# Mutating an antibody against a glutaredoxin domain-containing protein

The target is a glutaredoxin domain-containing protein from Negativicutes: MKKITVLYMDGCPYCRNAARAMDELEKAYSAYEAVPVEWIEETREGEKAQAFAKEYYYVPSMFVDGAKLYEAKPGESYEECKRCVEAVFQAAVD

The starting antibody Fv, numbered sequentially along each chain, is: VH: QVQLQQSGPRLVRPSQTLSLTCAISGDSVSGSYVAWSWIRQSPSRGLEWLGRTIYRLGWKDDYAVSVKSRITVNPDTSRNQFTLQLNSVTPEDTALYYCARELYYGGQYSFYFDYWGQGTLVTVSS VL: QSALTQPASVSGSPGQSITISCTGTSSDSGGMDLVSWYQQHPDKAPKVLLYEASKRPSGVSSRFSGSKSGNTASLTISGLQAEDQADYHCSSVTSDGLLVFGGGTKLTVL

Predicted starting complex, target first:
Amino acid sequence: MKKITVLYMDGCPYCRNAARAMDELEKAYSAYEAVPVEWIEETREGEKAQAFAKEYYYVPSMFVDGAKLYEAKPGESYEECKRCVEAVFQAAVD
Amino acid sequence: QVQLQQSGPRLVRPSQTLSLTCAISGDSVSGSYVAWSWIRQSPSRGLEWLGRTIYRLGWKDDYAVSVKSRITVNPDTSRNQFTLQLNSVTPEDTALYYCARELYYGGQYSFYFDYWGQGTLVTVSS
Amino acid sequence: QSALTQPASVSGSPGQSITISCTGTSSDSGGMDLVSWYQQHPDKAPKVLLYEASKRPSGVSSRFSGSKSGNTASLTISGLQAEDQADYHCSSVTSDGLLVFGGGTKLTVL
């Protein structure tokens, strides 16, 4: 299984949606619970985030093996977020 | 208090470059969680957002599709200002141009303009 | 062209309530959550009244309220006053973060 890296910002409602979606999916599927997830906060951890700076615009953004698999969009619903996060988990376990 | 002061020529010939400057006081052009935008207004098209620049792990720009091939928005941290350059202008670029501070940051996505410059009417004609 | 449609004009009498609509295409229904409204008096820059469909910045009168339903956002002005006579603009954002404005609505207070 592969690590998920999440670029996020404190106070972001889309980031809270993604965290909630991940929690729900991990509780429903033990395989997803085993996937390592690293959270990088853009401002506080700017040096770590700089490695991704040219690869994302909106938070949250999720990467697996250096590929961006999900990036939130303005106006995105929780259900859209959860579908995308599940696809990221599927790629990580594959 | 944030204030935006515009300057630049009011008459530009067709095919030349329109250049405007927006000087900022009470805030920083490289400040977190705000973007700096240009907007224009004409009787035939109303308000049109043209583009923005924002500092987030480097400078990032977004431009309206209609002008993307011709527009640049440049920050200048040493003078605390930002500029609009619009290349290859035609009479259809005649408009009242505004700069504005945009509350746009990756965490909240608010996308509204709280402070505006005074406006500059630019005429494009021979 | 604008992807947001507003009525060209509306009118009302002092003390009444009026509503101005802003209707988008259905390509991004989530974008109506991100509608902003601006008031513009003659020869002045626009001033924001509402953002995120219904939120009011500090200093904006509670007479201005907003709502959305489907692809339509609405600005309601209650207790109409003579100084409310102005142009009103809505804006929204695409999923790529690009802003669009409606065509504007001229409000006349009789």

All structures and binding effects described here are computational predictions, not experimental measurements.

## The light-chain loops and CDR-H3 around target P74 and Y14

The first variant carries light-chain G31L, at a CDR-L1 position where glycine makes no lasting contact with the target. Predicted binding is stronger than for the starting antibody, so this variant becomes the reference, the design on which further mutations are made and judged. The leucine rests against target P74, while heavy-chain Y104 loses its contact with target Y58. A proline ring offers a nonpolar surface, and covering it with leucine probably accounts for the gain.

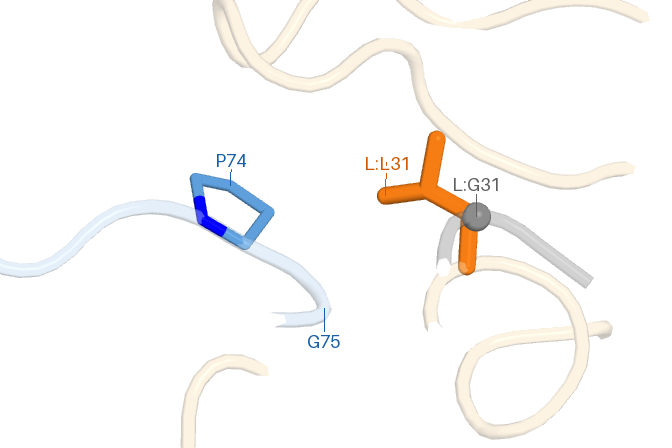
Light-chain G31L near target P74 and G75, with the old side chain in gray, the new one in orange and target residues in blue. These views use one predicted model apiece and draw its polar contacts as dashes; only those that persist from model to model count as bonds in the text.

The next variant combines light-chain L34R and D96S. L34 lies against target P74, and D96, in CDR-L3, forms a backbone hydrogen bond with target Y58. The pair is predicted to be very harmful and is dropped. Both new residues only graze the target. Heavy-chain F111 and light-chain L31 also lose target P74, and heavy-chain Y109 loses its hydrogen bond to the backbone of target V59. A charged arginine may disrupt the nonpolar cluster around the proline, though the serine could share the blame.

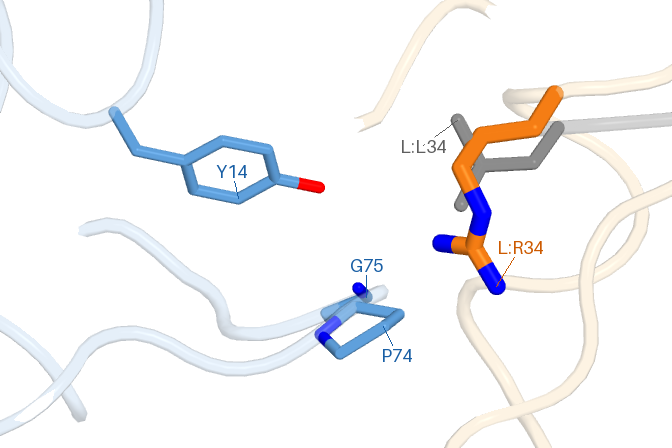
Light-chain L34R with target Y14, P74 and G75.

Heavy-chain Y109N is tried with light-chain G30L. The CDR-H3 tyrosine contacts target Y14 and Y58 and hydrogen-bonds to the backbone of target V59, while the glycine just brushes target G75. Predicted binding is weaker, and the reference stands. Heavy-chain N109 touches and hydrogen-bonds to target Y14 but gives up Y58 and V59, and light-chain L30 finds no stable partner. The cost may come from the small polar asparagine, the added bulk in CDR-L1, or both.

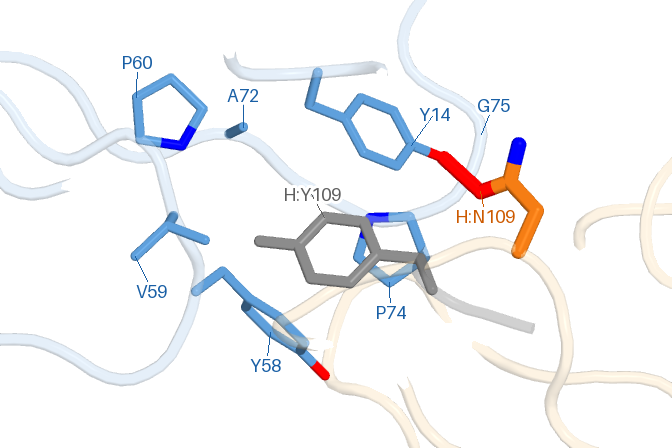
Heavy-chain Y109N among target residues including Y14, Y58, V59 and P74.

Light-chain G30D and L31G change neighboring residues, the glycine at the edge of target G75 and the leucine on target P74. Together they are predicted to be harmful, and neither is kept. The aspartate only skims target G75 and S77, and the restored glycine has no lasting contact. Losing the leucine's contact with the proline is the likely cause, in agreement with the first variant.

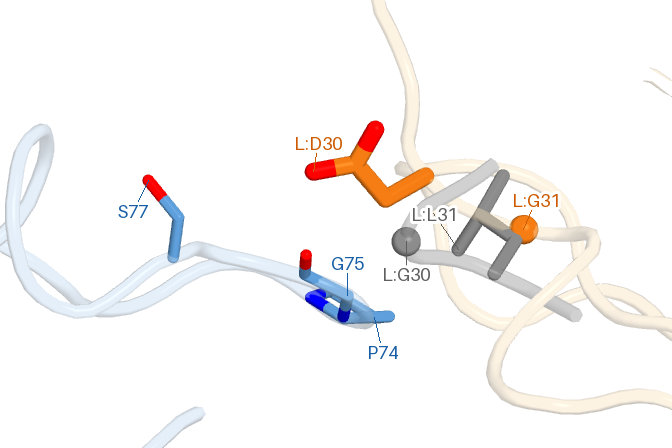
Light-chain G30D and L31G beside target P74, G75 and S77.

Another variant pairs light-chain L31M with light-chain S95G, replacing the leucine on target P74 and a CDR-L3 serine that lightly touches target K73 and P74. It has weaker predicted binding than the reference and is set aside. The glycine keeps the serine's faint contacts, but the methionine does not settle on the target, and heavy-chain L57 loses target Y56. Flexible methionine may fit the proline less well than branched leucine, although the glycine could also loosen CDR-L3.

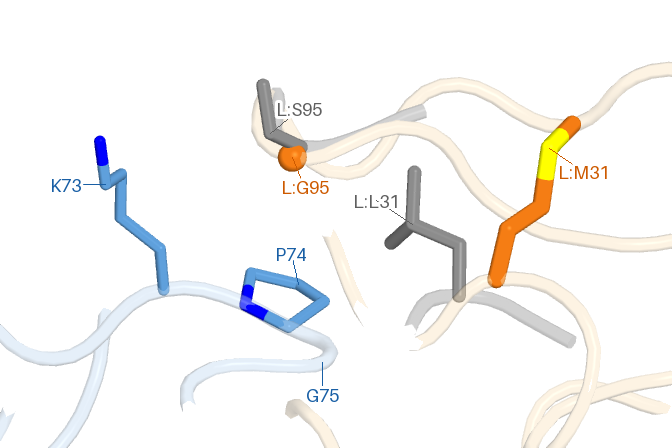
Light-chain S95G and L31M with target K73, P74 and G75.

## The heavy-chain loops and the target stretch from E42 to Y57

Heavy-chain Y104Q replaces a CDR-H3 tyrosine that makes only glancing contact with target Y57. The mutation is predicted to be harmless, but it brings no gain and is not adopted. Glutamine touches the same residue just as lightly. Elsewhere, heavy-chain Y33 gains contact with target T43 and heavy-chain K60 bonds to the backbone of target Y56, while heavy-chain L57 loses target Y56 and heavy-chain D62 loses its hydrogen bond to target Y57. The aromatic ring appears to contribute little here.

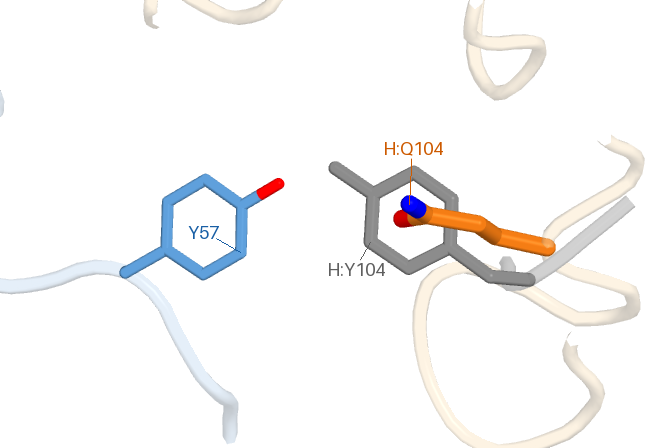
Heavy-chain Y104Q next to target Y57.

Heavy-chain L57G and Q108D come next. L57, in CDR-H2, nestles against target E42, A49, A53 and Y56. Q108, in CDR-H3, touches target P13 and hydrogen-bonds to the backbone of target G11. Predicted binding is much weaker, so the reference is unchanged. The glycine offers only a backbone hydrogen bond to target Q50, and the aspartate has no steady partner. Among other shifts, heavy-chain Y109 gains target P13 but loses its bond to target V59. Stripping the leucine from the target helix is plausibly costly, but its effect cannot be separated from that of the new negative charge.

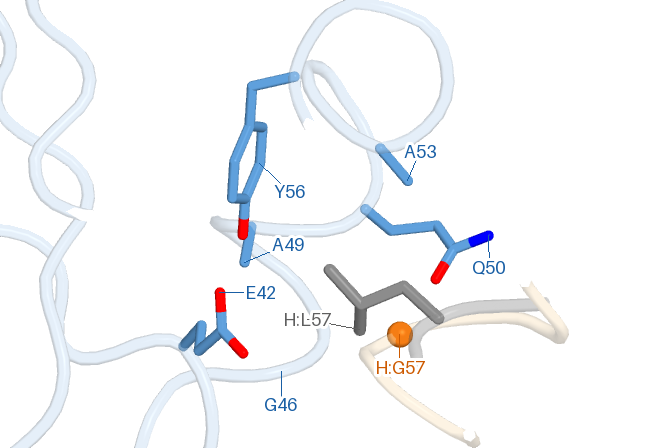
Heavy-chain L57G facing target E42, A49, Q50, A53 and Y56.

Heavy-chain G58I and Y105P alter residues in CDR-H2 and CDR-H3, neither of which has a persistent target contact. The combination is predicted to be helpful, and both mutations enter the reference. The isoleucine lies against target A53 and K54, while the proline makes no lasting contact. Heavy-chain L57 trades its contact with target Y56 for a backbone hydrogen bond to target Q50, and heavy-chain K60 bonds to the backbone of target Y56. Isoleucine probably extends the nonpolar cover of the helix, where alanine's methyl group and lysine's hydrocarbon stem are suitable partners. The proline may also help by stiffening its loop.

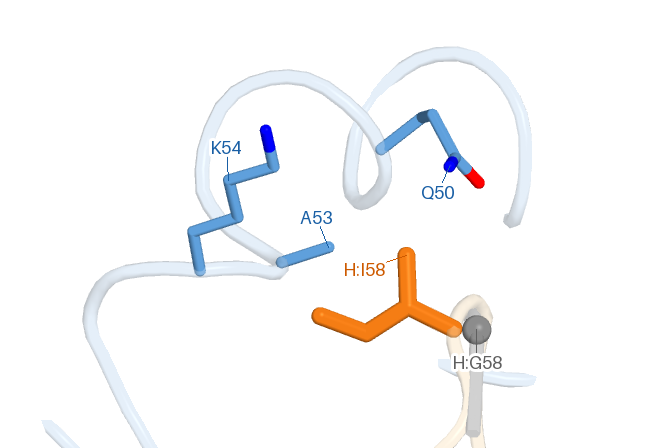
Heavy-chain G58I beside target Q50, A53 and K54.

## Loop positions set back from the target

Heavy-chain S30T adds a methyl group to a CDR-H1 residue with no regular target contact. This mutation is predicted to be harmful, and serine stays. Threonine does not engage the target either, so the contacts do not explain the result.

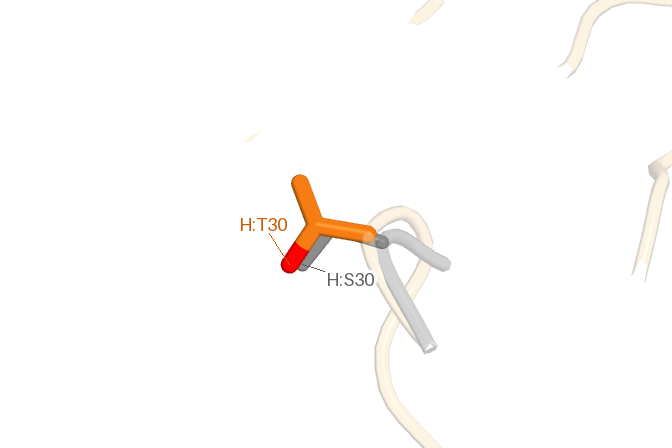
Heavy-chain S30T, with no target residue near enough to be drawn.

Heavy-chain L103P and light-chain L99V replace leucines in CDR-H3 and CDR-L3 that likewise lack stable contact with the target. Predicted binding is stronger, and the variant becomes the reference with both mutations. Neither new residue engages the target, and light-chain G97 even loses its backbone hydrogen bond to target Y58. The contacts offer no explanation, although either mutation might favor a useful loop shape.

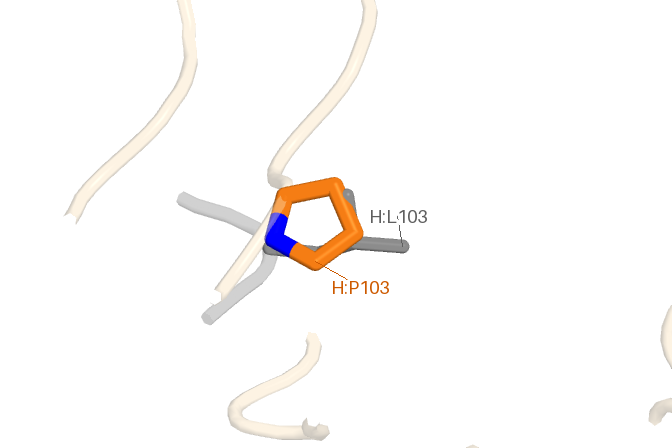
Heavy-chain L103P, with no target residue within drawing range.

## CDR-H2 and CDR-H3 across target E42, Y57 and the C12 loop

Heavy-chain R56Y is combined with light-chain L31T. The CDR-H2 arginine lies against target M9 and E42, forms a salt bridge with that glutamate and hydrogen-bonds to the backbone of target Y57. The leucine covers target P74. Predicted binding is far weaker, and both mutations are discarded. The new tyrosine merely leans on target Y57, and the threonine hardly reaches target P74 and G75. Backbone hydrogen bonds from heavy-chain G106 to target C12 and from light-chain D96 to target Y58 also disappear. Losing the charge pair probably matters, compounded by poorer cover of the proline.

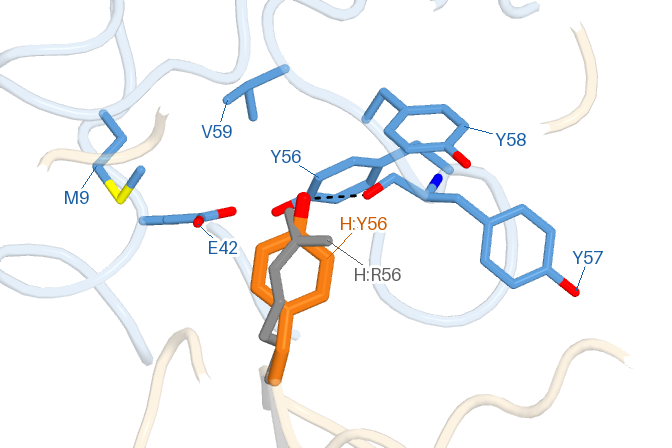
Heavy-chain R56Y among target residues including M9, E42 and Y57.

Heavy-chain L57K is tested alone. In the current reference, this leucine contacts target E42, A49, Q50 and A53 and makes a backbone hydrogen bond with Q50. The mutation is predicted to be very harmful, so leucine remains. Lysine still touches target E42 and A53, but it loses A49 and Q50 and forms no salt bridge. A nearby glutamate does not guarantee a reward for positive charge: this patch of helix seems to prefer a branched, nonpolar side chain.

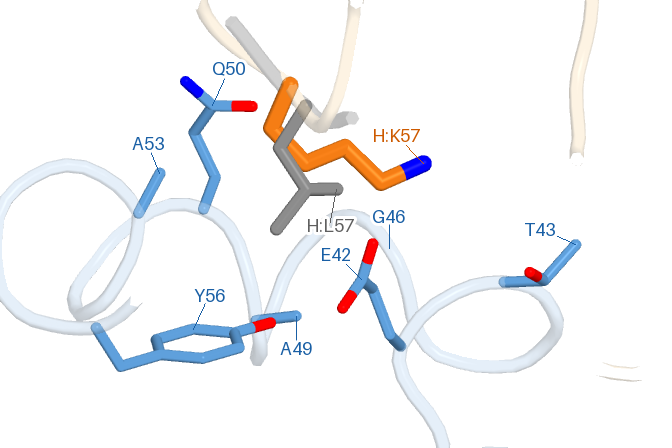
Heavy-chain L57K with target residues including E42, A49, Q50 and A53.

Heavy-chain V34Y and Q108H change a CDR-H1 valine with no lasting target contact and the glutamine that rests on target P13. Predicted binding is about the same, and the reference is retained. The tyrosine finds no partner on the target, while histidine takes over the contact with P13. That contact apparently does not require glutamine.

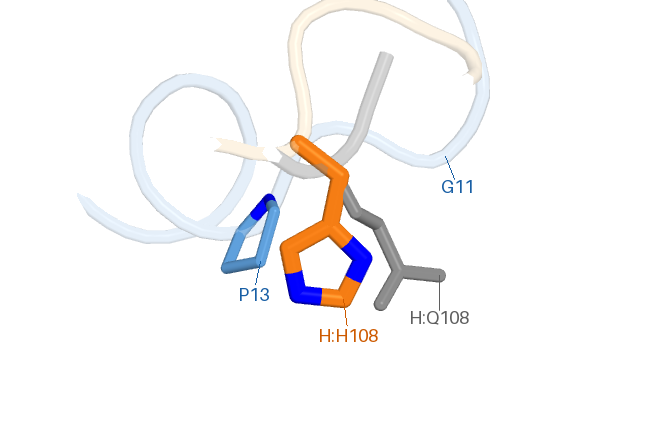
Heavy-chain Q108H near target G11 and P13.

In the variant with heavy-chain R52H and Y109L, the outgoing CDR-H2 arginine only brushes target Y57, and the outgoing tyrosine now has target Y58 as its steady partner. The pair is predicted to be harmless, though it is not carried forward. Histidine hydrogen-bonds to target Y57 as heavy-chain D62 loses its own bond to that residue. The leucine makes no stable contact, and heavy-chain Q108 leaves target P13. The new bond may offset these losses, or the tyrosine may simply contribute little in this reference.

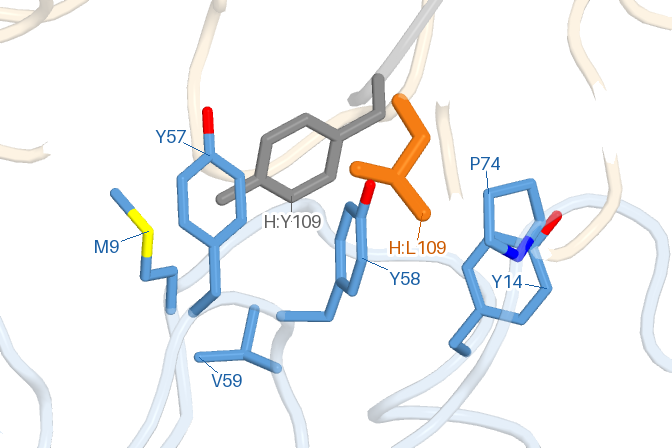
Heavy-chain Y109L amid target residues including Y14, Y57, Y58 and V59.

Heavy-chain L57F is paired with light-chain G97V. The leucine sits against target E42, A49, Q50 and A53, while the CDR-L3 glycine grazes target Y58 and P74. Predicted binding is much weaker, and the variant is dropped. Phenylalanine keeps only target A49 and A53. The valine presses against target Y58 and P74, and heavy-chain Y33 and Y104 gain contacts, but hydrogen bonds are lost between heavy-chain K60 and target A53, heavy-chain G106 and target C12, and light-chain D96 and target Y58. Either larger side chain may push the loops out of position, which would explain why the added contacts do not pay.

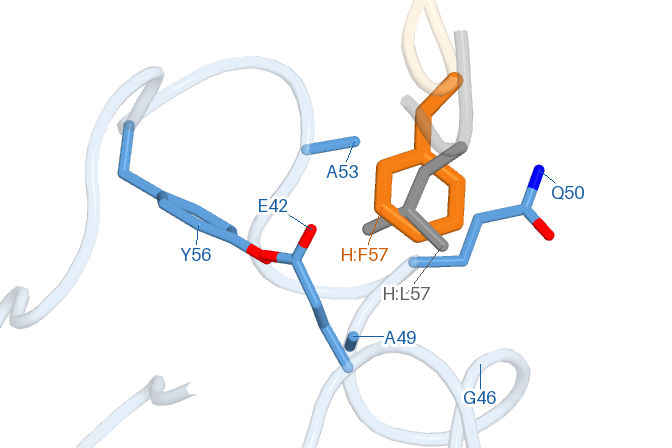
Heavy-chain L57F opposite target E42, A49, Q50, A53 and Y56.

Heavy-chain G106Y places a large side chain on a CDR-H3 residue whose backbone hydrogen-bonds to the backbone of target C12. Predicted binding is essentially unchanged, and the reference keeps its glycine. Tyrosine preserves the same bond and adds no steady contact. Because the bond uses main-chain atoms, it probably depends little on the side chain.

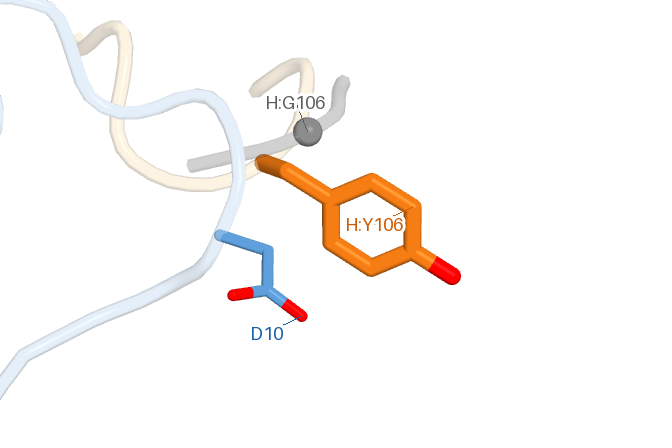
Heavy-chain G106Y near target D10.

## The interface as a whole

The best design carries heavy-chain G58I, L103P and Y105P with light-chain G31L and L99V, and its predicted binding is much stronger than that of the starting antibody.

Its sequence is: VH: QVQLQQSGPRLVRPSQTLSLTCAISGDSVSGSYVAWSWIRQSPSRGLEWLGRTIYRLIWKDDYAVSVKSRITVNPDTSRNQFTLQLNSVTPEDTALYYCAREPYPGGQYSFYFDYWGQGTLVTVSS VL: QSALTQPASVSGSPGQSITISCTGTSSDSGLMDLVSWYQQHPDKAPKVLLYEASKRPSGVSSRFSGSKSGNTASLTISGLQAEDQADYHCSSVTSDGLVVFGGGTKLTVL

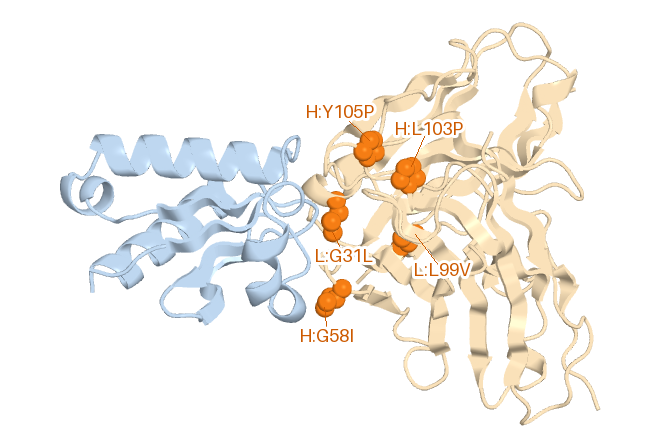
The final complex, with the target in pale blue, the antibody in pale orange and the side chains that differ from the start as orange spheres.

The predictions favor branched nonpolar side chains on two target patches: heavy-chain L57 and I58 along the helix from A49 to K54, and light-chain L31 and L34 around P74, where aromatic heavy-chain F111 joins them. The leucines at heavy-chain 57 and light-chain 31 have the most direct support, from single mutations. The favored design also keeps positively charged heavy-chain R56 against target E42, with hydrogen bonds from heavy-chain K60 to the target backbone, heavy-chain G106 to target C12 and light-chain D96 to target Y58. The CDR-H3 prolines and light-chain V99 accompany predicted gains, but their separate effects are unknown.

Heavy-chain positions 34, 52, 104, 106 and 108 tolerate the replacements tried, and heavy-chain 109 accepts leucine alongside R52H. The predictions argue against lysine at heavy-chain 57 and threonine at heavy-chain 30. Less directly, through paired mutations, they also disfavor glycine or phenylalanine at heavy-chain 57, removing the salt bridge to target E42, and replacing the leucines on target P74 with charged, polar or more flexible residues.